Client: The target is acyl-coenzyme A thioesterase 13 from Scarabaeidae, with this sequence: MSVFDKVMRFIQKGHGFENIMNNVKLISAEKGRCVAEFKVAEEHRNYMNGLHGGYSATIVDKYTSAALHTIIDEDYQDVTVNLNMSYLKGARLGDDVLIEAKSLKVGKNLAFLEAYLKDKKTNDLLVYGSQILFLVPPNRQKT

The starting minibinder is: MSEEMEEFFEFLDKLEDDGILPKELVENLKEDFEELEEEAGDGNPKLKRLWQQGLKALREQLKAYAKYVKENQ

Backbone model:
């Protein structure tokens, strides 16, 4: 199974609340990194006609986890320790947004991840996010 | 070893001594943080900043995790 297909499987497991991300298209995936994109639609807007900060956070949470899953097996469990967001510039209805998510470090029980949301046309950084995950490896080893 | 990491290791040791965290988990976490400190010492200030920002939350989540495991024995 390709790294791209592995990440697609992880993304497709989403349901319920995560359906708000159904318009996000995975572009590429490689060990420790994935790239995706979406077009800002009406359901992504805040009351100020900009990209909703909560939606950006959901994207960062999901796609940093997707980047992690290019490295770890799907039977790992994880719990968010810290999700940190920096909102640098807004986006408008119809803007194309690139998502670049990266694994910074993966230890035995901790993963350190980041993501960038950029305007596709200008390459302006819109949002920077980071996440620390606590990892629970599968219990398939005696030690 | 930074003061922050030393304090965190002491916290982990207390949780192990109290029977809250298993020895293997404490050892693995210390190993993860030792590797993190080494990489930060190689001039990766972004990684250092990220874990410093998350350290308090990690402590609280480890306490909650340990309590959950203990109560669901």
């Amino acid at each position: 199974m390709s790294v791209f297909d592995k990440v697609m499987r992880f993304i497709q497991k989403g349901h319920g609340f995560e359906n708000i991300m159904n318009n996000v298209k995975l572009i590429s995936a490689e060990k420790g990194r994935c790239v995706a994109e979406f077009k800002v639609a009406e359901e992504h807007r805040n009351y100020m006609n900009g990209l909703h900060g909560g939606y950006s956070a959901t994207i960062v949470d999901k796609y940093t986890s997707a980047a992690l899953h290019t490295i770890i097996d799907e039977d790992y469990q994880d719990v968010t320790v810290n999700l940190n967001m920096s909102y640098l510039k807004g986006a408008r209805l119809g803007d194309d947004v690139l998502i670049e998510a990266k694994s910074l470090k993966v230890g035995k029980n901790l993963a350190f991840l980041e993501a960038y949301l950029k305007d596709k046309k200008t390459n302006d950084l819109l949002v920077y996010g980071s996440q620390i995950l606590f990892l629970v490896p599968p219990n398939r080893q005696k030690t | 070893m930074s003061e922050e990491m030393e304090e965190f290791f002491e916290f982990l040791d207390k949780l192990e001594d109290d029977g809250i965290l298993p020895k293997e988990l404490v050892e693995n976490l210390k190993e993860d943080f030792e590797e993190l400190e080494e990489e930060a010492g190689d001039g990766n200030p972004k990684l250092k900043r990220l874990w410093q920002q998350g350290l308090k939350a990690l402590r609280e989540q480890l306490k909650a995790y340990a309590k959950y495991v203990k109560e669901n024995q």

Consultant: All the structures and binding changes here are computational predictions, not measurements.

Client: The first mutation is L36M. Leu36, on the binder's second helix, rests against the target's Phe112. Is this variant an upgrade or a downgrade?

Consultant: Neither; it is predicted to be a sideways move. Met36 still meets Phe112 and also reaches the target's Lys105. Methionine is greasy and similar in size to leucine, so it probably fills the space in much the same way. The starting design remains the parent.

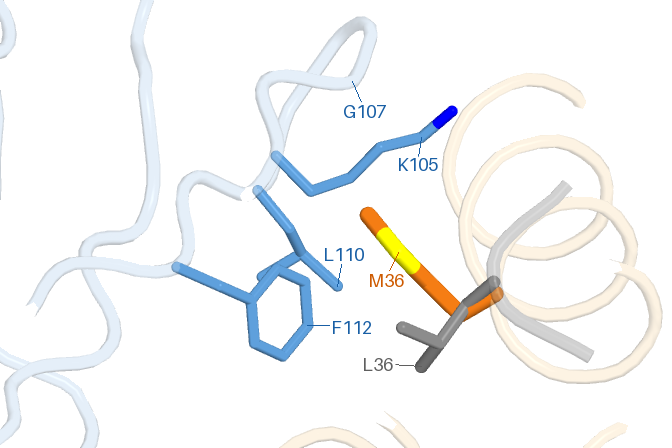
L36M beside the target's Lys105, Gly107, Leu110 and Phe112, with the old side chain gray, the new one orange and target residues blue. Only one of the repeated predictions is pictured each time, with dashes for its possible hydrogen bonds; only those that persist from model to model count as bonds in the text.

Client: If the binder carried L36Y, putting a ring where that leucine meets Phe112, would binding get stronger?

Consultant: No, it is predicted to weaken. The variant has no reliable bound arrangement, so its contacts are unknown. A bulky, rigid tyrosine may not fit where a flexible methionine can. Leucine stays.

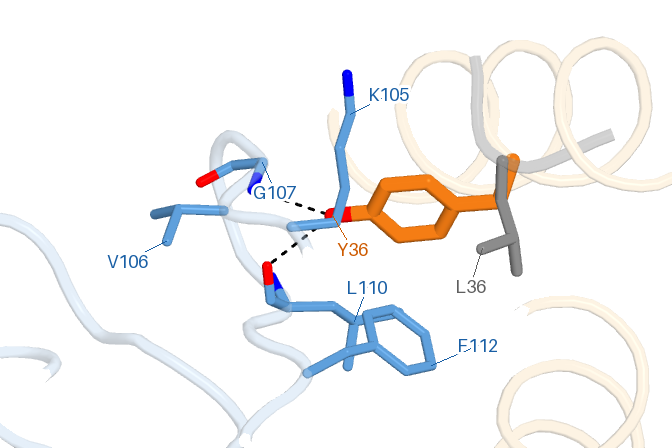
L36Y with the target's Lys105, Val106, Gly107, Leu110 and Phe112.

Client: Glu39, on the same binder helix, lies against the target's Lys105 and forms a salt bridge with it. Would the E39W variant outcompete the parent?

Consultant: Plausibly not; their predicted binding is evenly matched. Trp39 gives up the salt bridge but lies across the target's Leu104 and Lys105, and that broader nonpolar contact may offset the loss. The parent is unchanged.

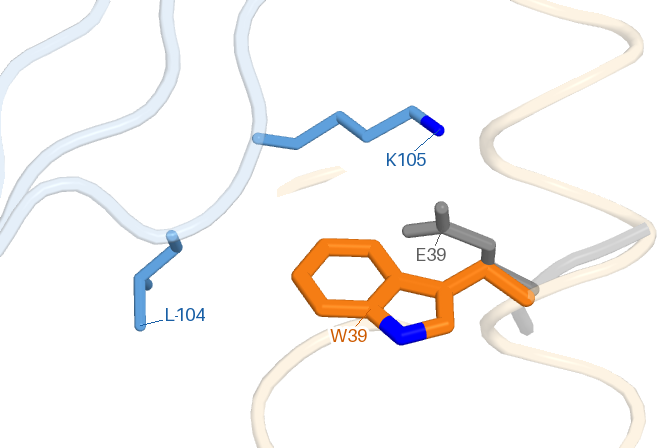
E39W with the target's Leu104 and Lys105.

Client: Leu25, early in the binder's second helix, touches the target's Asn109 and Phe134. What does L25P do to affinity?

Consultant: It leaves predicted affinity about where it is. Pro25 only grazes Asn109, but the binder's Asn28 now rests on Asn109 and its Leu29 on Phe134. These neighbours seem to compensate, and proline is often tolerated near the start of a helix. Leu25 is retained.

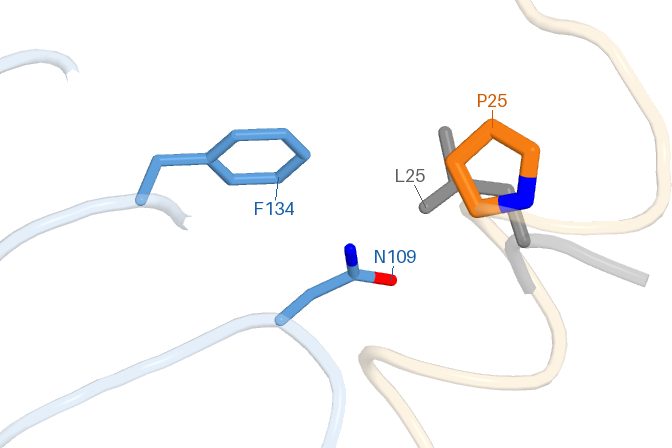
L25P with the target's Asn109 and Phe134.

Client: The binder's Glu35, also in the second helix, forms a salt bridge with the target's Lys105. Does E35D loosen the hold?

Consultant: No, the modelled hold is much the same. The shorter Asp35 hardly reaches Lys105, and the binder's Glu39 no longer lies snugly against that lysine. Keeping a negative charge nearby may be enough. The parent keeps Glu35.

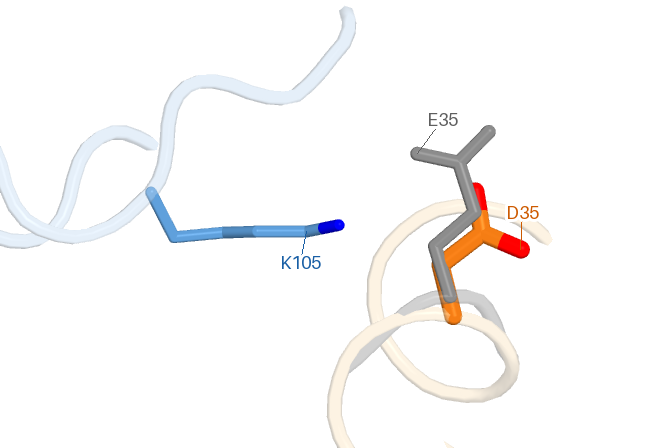
E35D with the target's Lys105.

Client: Glu24, in the binder's second helix, has no lasting contact with the target. Does E24N reduce affinity?

Consultant: No, predicted affinity seems steady. Asn24 makes no lasting contact either, so the lost charge probably matters little. The mutation is not kept.

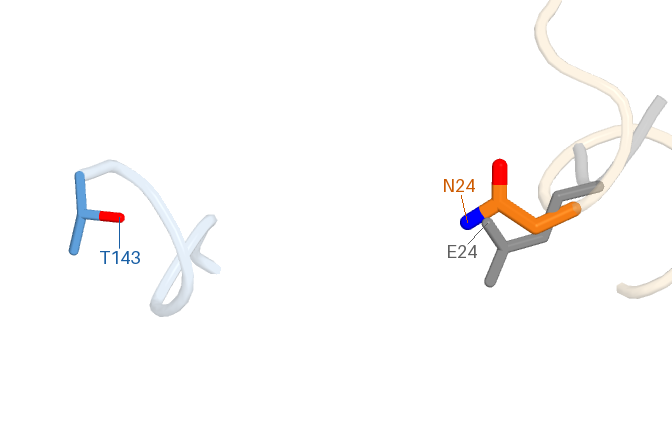
E24N with the target's Thr143.

Client: Gly54, in the binder's third helix, just brushes the target's Val81, Asn82 and Ile132. Is G54H an upgrade or a downgrade?

Consultant: A predicted downgrade, with no dependable placement on the target. Glycine's lack of a side chain probably lets the helix lie close to the target's strands, and a histidine ring could wedge them apart. Gly54 stays.

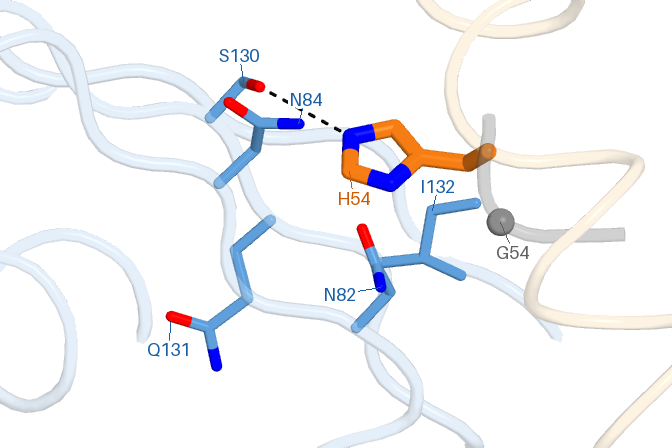
G54H with the target's Asn82, Asn84, Ser130, Gln131 and Ile132.

Client: Lys70, near the end of the binder's third helix, does not engage the target. Would K70R strengthen binding?

Consultant: No, binding is expected to stay about the same. Arg70 keeps the positive charge and likewise finds no partner, so the parent stands.

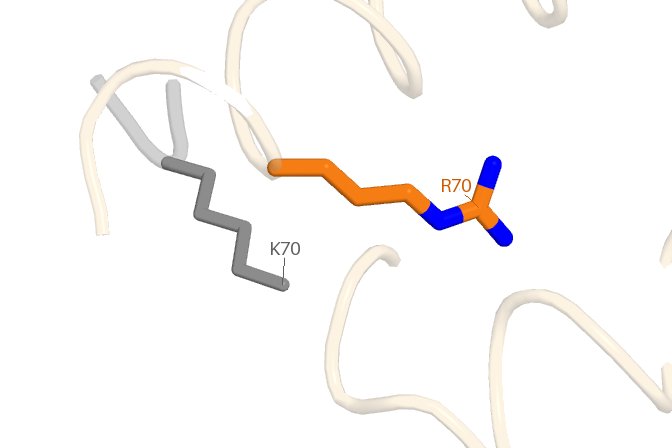
K70R, with the old binder laid onto the new pose and no target residue near enough to draw.

Client: L36A shortens the binder's leucine that rests on the target's Phe112. Would this variant outcompete the parent?

Consultant: Yes, plausibly, and by a large predicted margin. Ala36 sits against the target's Lys105 and Phe112. The binder's Glu31 now nestles against the target's Lys108, and its Asp32 against Leu110, while its Gln61 loses packing with the target's Val81.

Methionine also reaches Lys105 without a gain, so that contact alone is an unlikely explanation. With methionine neutral and tyrosine worse, I infer that room is tight and a small side chain lets the helix settle closer. The L36A variant becomes the parent.

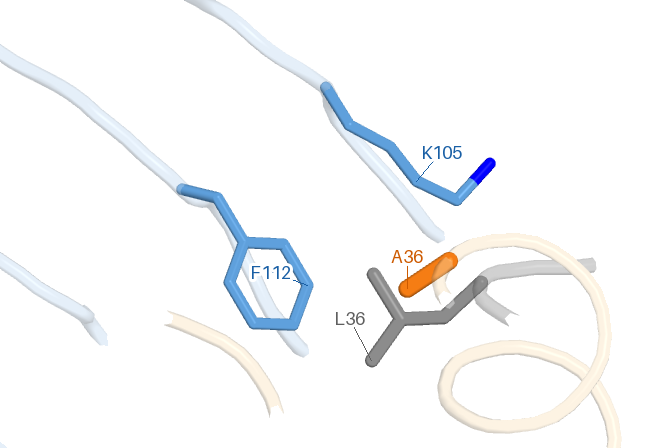
L36A with the target's Lys105 and Phe112.

Client: Phe11, in the binder's first helix, has no steady contact with the target. What does F11Y do to affinity?

Consultant: It leaves computed affinity essentially alone. Tyr11 also stays clear of the target, so its added hydroxyl has no evident role in binding. The parent keeps Phe11.

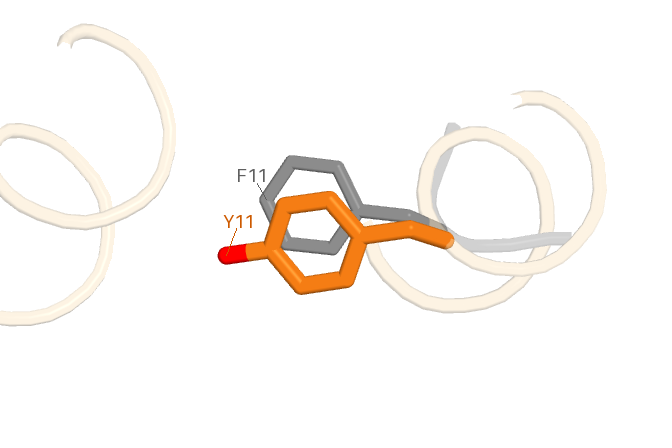
F11Y, with no target residue close enough to show.

Client: The binder's Lys70 still has no target partner in this parent. Does K70R reduce the hold here?

Consultant: No, the predicted hold is again unaffected. Arg70 remains out of contact, and the mutation is not carried forward.

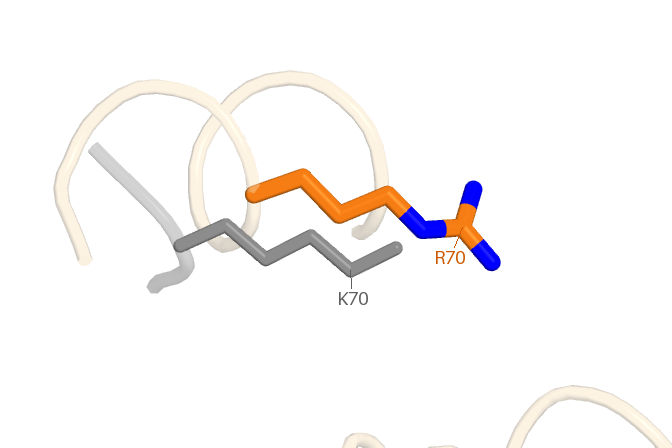
K70R, with no target residue within drawing range.

Client: E35K reverses the charge of the binder's Glu35, which pairs with the target's Lys105. Does it reduce affinity?

Consultant: Yes, predicted affinity falls sharply. Lys35 scarcely touches Lys105, and the binder's Ala36 loses its contact with that residue. Aspartate gives up the salt bridge at little cost in the earlier parent, so the likelier problem is repulsion between positive charges. Glu35 stays.

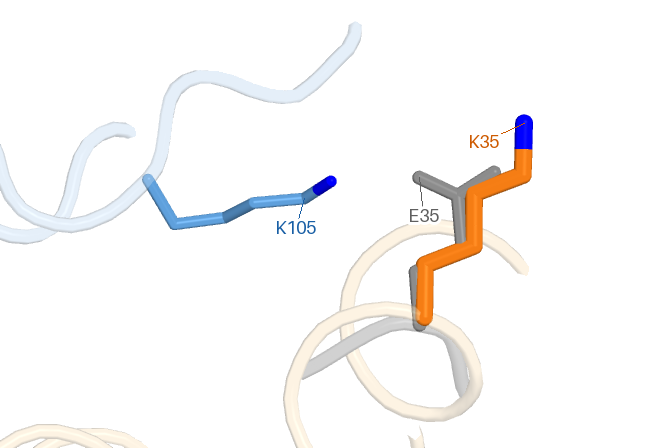
E35K with the target's Lys105.

Client: E39I replaces the binder's Glu39, which both packs and pairs with the target's Lys105. Is that an upgrade or a downgrade?

Consultant: A large predicted downgrade, so Glu39 stays. Ile39 touches Lys105 but cannot form a salt bridge. The binder's Glu35 now lies against that lysine, while its Ala36 loses contact with it.

Tryptophan also removes the bridge yet is tolerated, perhaps because it reaches the target's Leu104, which the shorter, branched isoleucine does not. That comparison is uncertain, since the tryptophan variant has leucine at position 36.

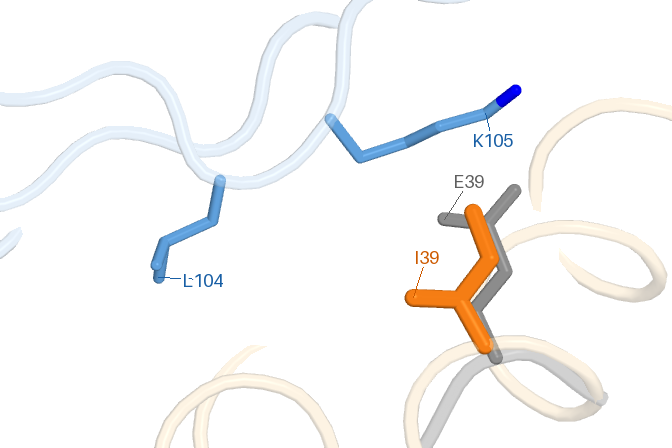
E39I with the target's Leu104 and Lys105.

Client: Asp32, in the binder's second helix, sits against the target's Gly107, Lys108 and Leu110, and hydrogen-bonds to the backbone of Lys108, Asn109 and Leu110. Would D32Q make binding stronger?

Consultant: No, it is predicted to weaken greatly, and no trustworthy bound structure emerges. A short, charged carboxylate is well suited to accepting hydrogen bonds from a loop's backbone NH groups. Glutamine, longer and neutral, probably cannot reproduce that fit. Asp32 is retained.

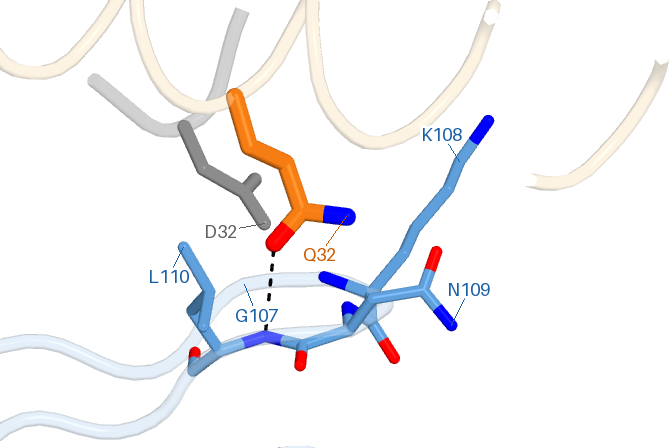
D32Q with the target's Gly107, Lys108, Asn109 and Leu110.

Client: D32Y puts an aromatic ring in place of that same loop-binding aspartate. Would this variant outcompete the parent?

Consultant: No, it is predicted to lose heavily, again without a reliable placement. Tyrosine lacks the carboxylate and may crowd the loop. Together with glutamine, it suggests that this site needs aspartate's short reach, its charge, or both. The parent is unchanged.

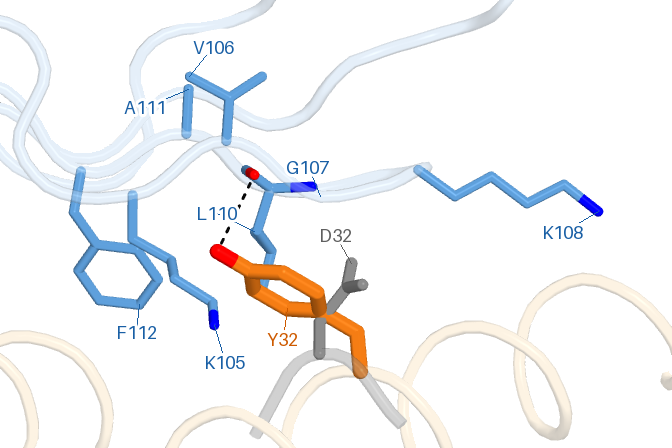
D32Y with the target's Lys105, Val106, Gly107, Lys108, Leu110, Ala111 and Phe112.

Client: Gln61, in the binder's third helix, hydrogen-bonds to the backbone of the target's Val81. What does Q61I do to affinity?

Consultant: It raises predicted affinity. Ile61 gives up the hydrogen bond and packs against Val81. Covering a valine with another nonpolar side chain is probably worth more here than a bond for which water can compete. This variant, which also carries L36A, becomes the parent.

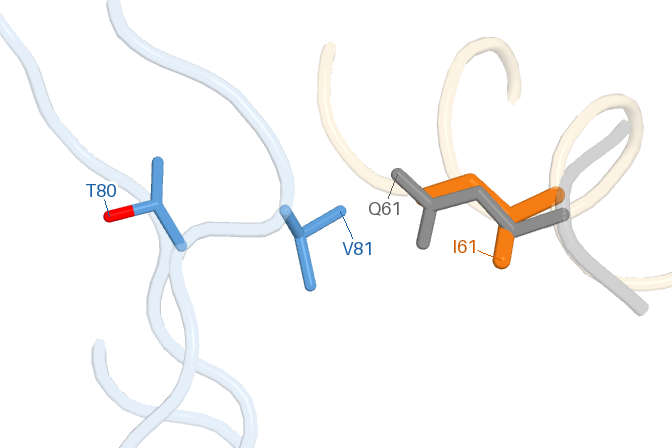
Q61I with the target's Thr80 and Val81.

Client: Glu6, in the binder's first helix, makes no regular contact with the target. Does E6R reduce the hold?

Consultant: No, the modelled hold is about the same. Arg6 makes none either, so the charge reversal is probably too remote to matter. Glu6 stays.

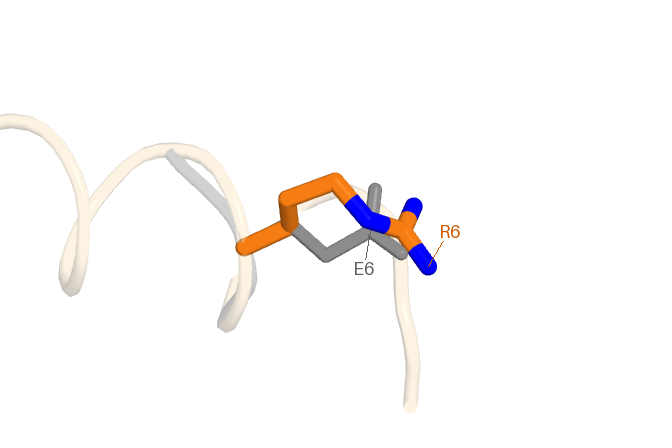
E6R, with no target residue near enough to appear.

Client: Tyr68, late in the binder's third helix, has no stable target contact. Does Y68A reduce affinity?

Consultant: No, predicted affinity seems steady. Ala68 is also off the interface, which suggests the ring adds little to binding. The parent keeps its tyrosine.

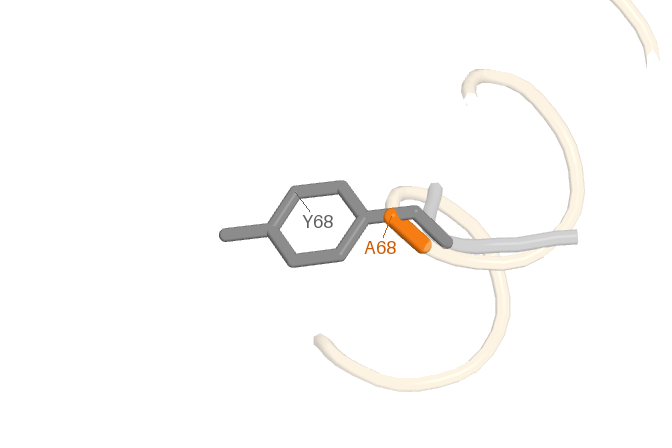
Y68A, with no target residue close enough to draw.

Client: Ala57, in the binder's third helix, rests on the target's Val81. Is A57S an upgrade or a downgrade?

Consultant: Neither; the prediction is a sideways move. Ser57 keeps the Val81 contact and adds a hydrogen bond to the target's Asn82. That bond may only repay the cost of drawing a hydroxyl out of water. Ala57 stays.

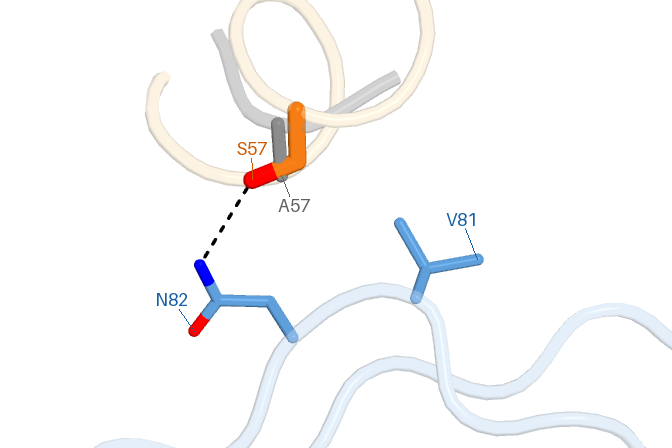
A57S with the target's Val81 and Asn82.

Client: Which design comes out best overall?

Consultant: The one carrying L36A and Q61I, which has a confidently modelled interface and is predicted to bind far better than the start. Its sequence is: MSEEMEEFFEFLDKLEDDGILPKELVENLKEDFEEAEEEAGDGNPKLKRLWQQGLKALREILKAYAKYVKENQ

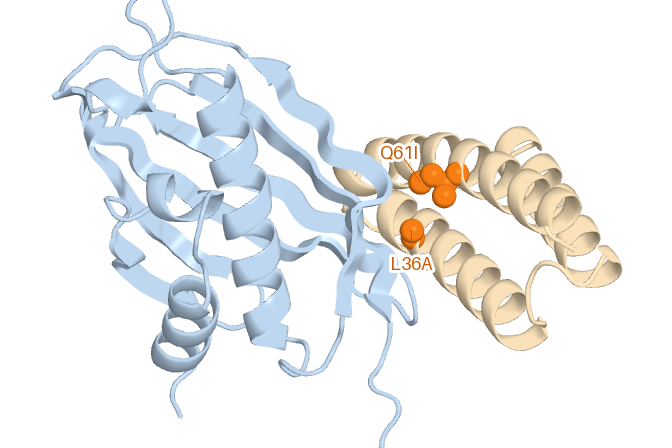
The whole final complex, with the target pale blue, the binder pale orange and the side chains that differ from the start as orange spheres.

Client: What does this target want from a binder?

Consultant: The predictions favor two helices lying close against the target's strands and its Gly107 to Asn109 loop. On the binder's second helix, they favor aspartate at 32 to grip the loop's backbone, a small alanine at 36 over the target's Phe112, and acidic residues at 35 and 39 beside its Lys105. On the third, they favor leaving room at 54, with glycine, and placing a nonpolar isoleucine at 61 against the target's Val81, where a small residue at 57 also sits.

Other contacts appear in the final model but are not tested by mutation. The binder's Leu29 and Phe33 cover the target's Leu110, and its Leu47, Leu50 and Trp51 surround Phe112. Its Glu31 pairs with the target's Lys108, and its Lys46 with Glu114.

The predictions argue against tyrosine at 36, histidine at 54, lysine at 35, isoleucine at 39, and glutamine or tyrosine at 32. The mutations away from the interface make little predicted difference.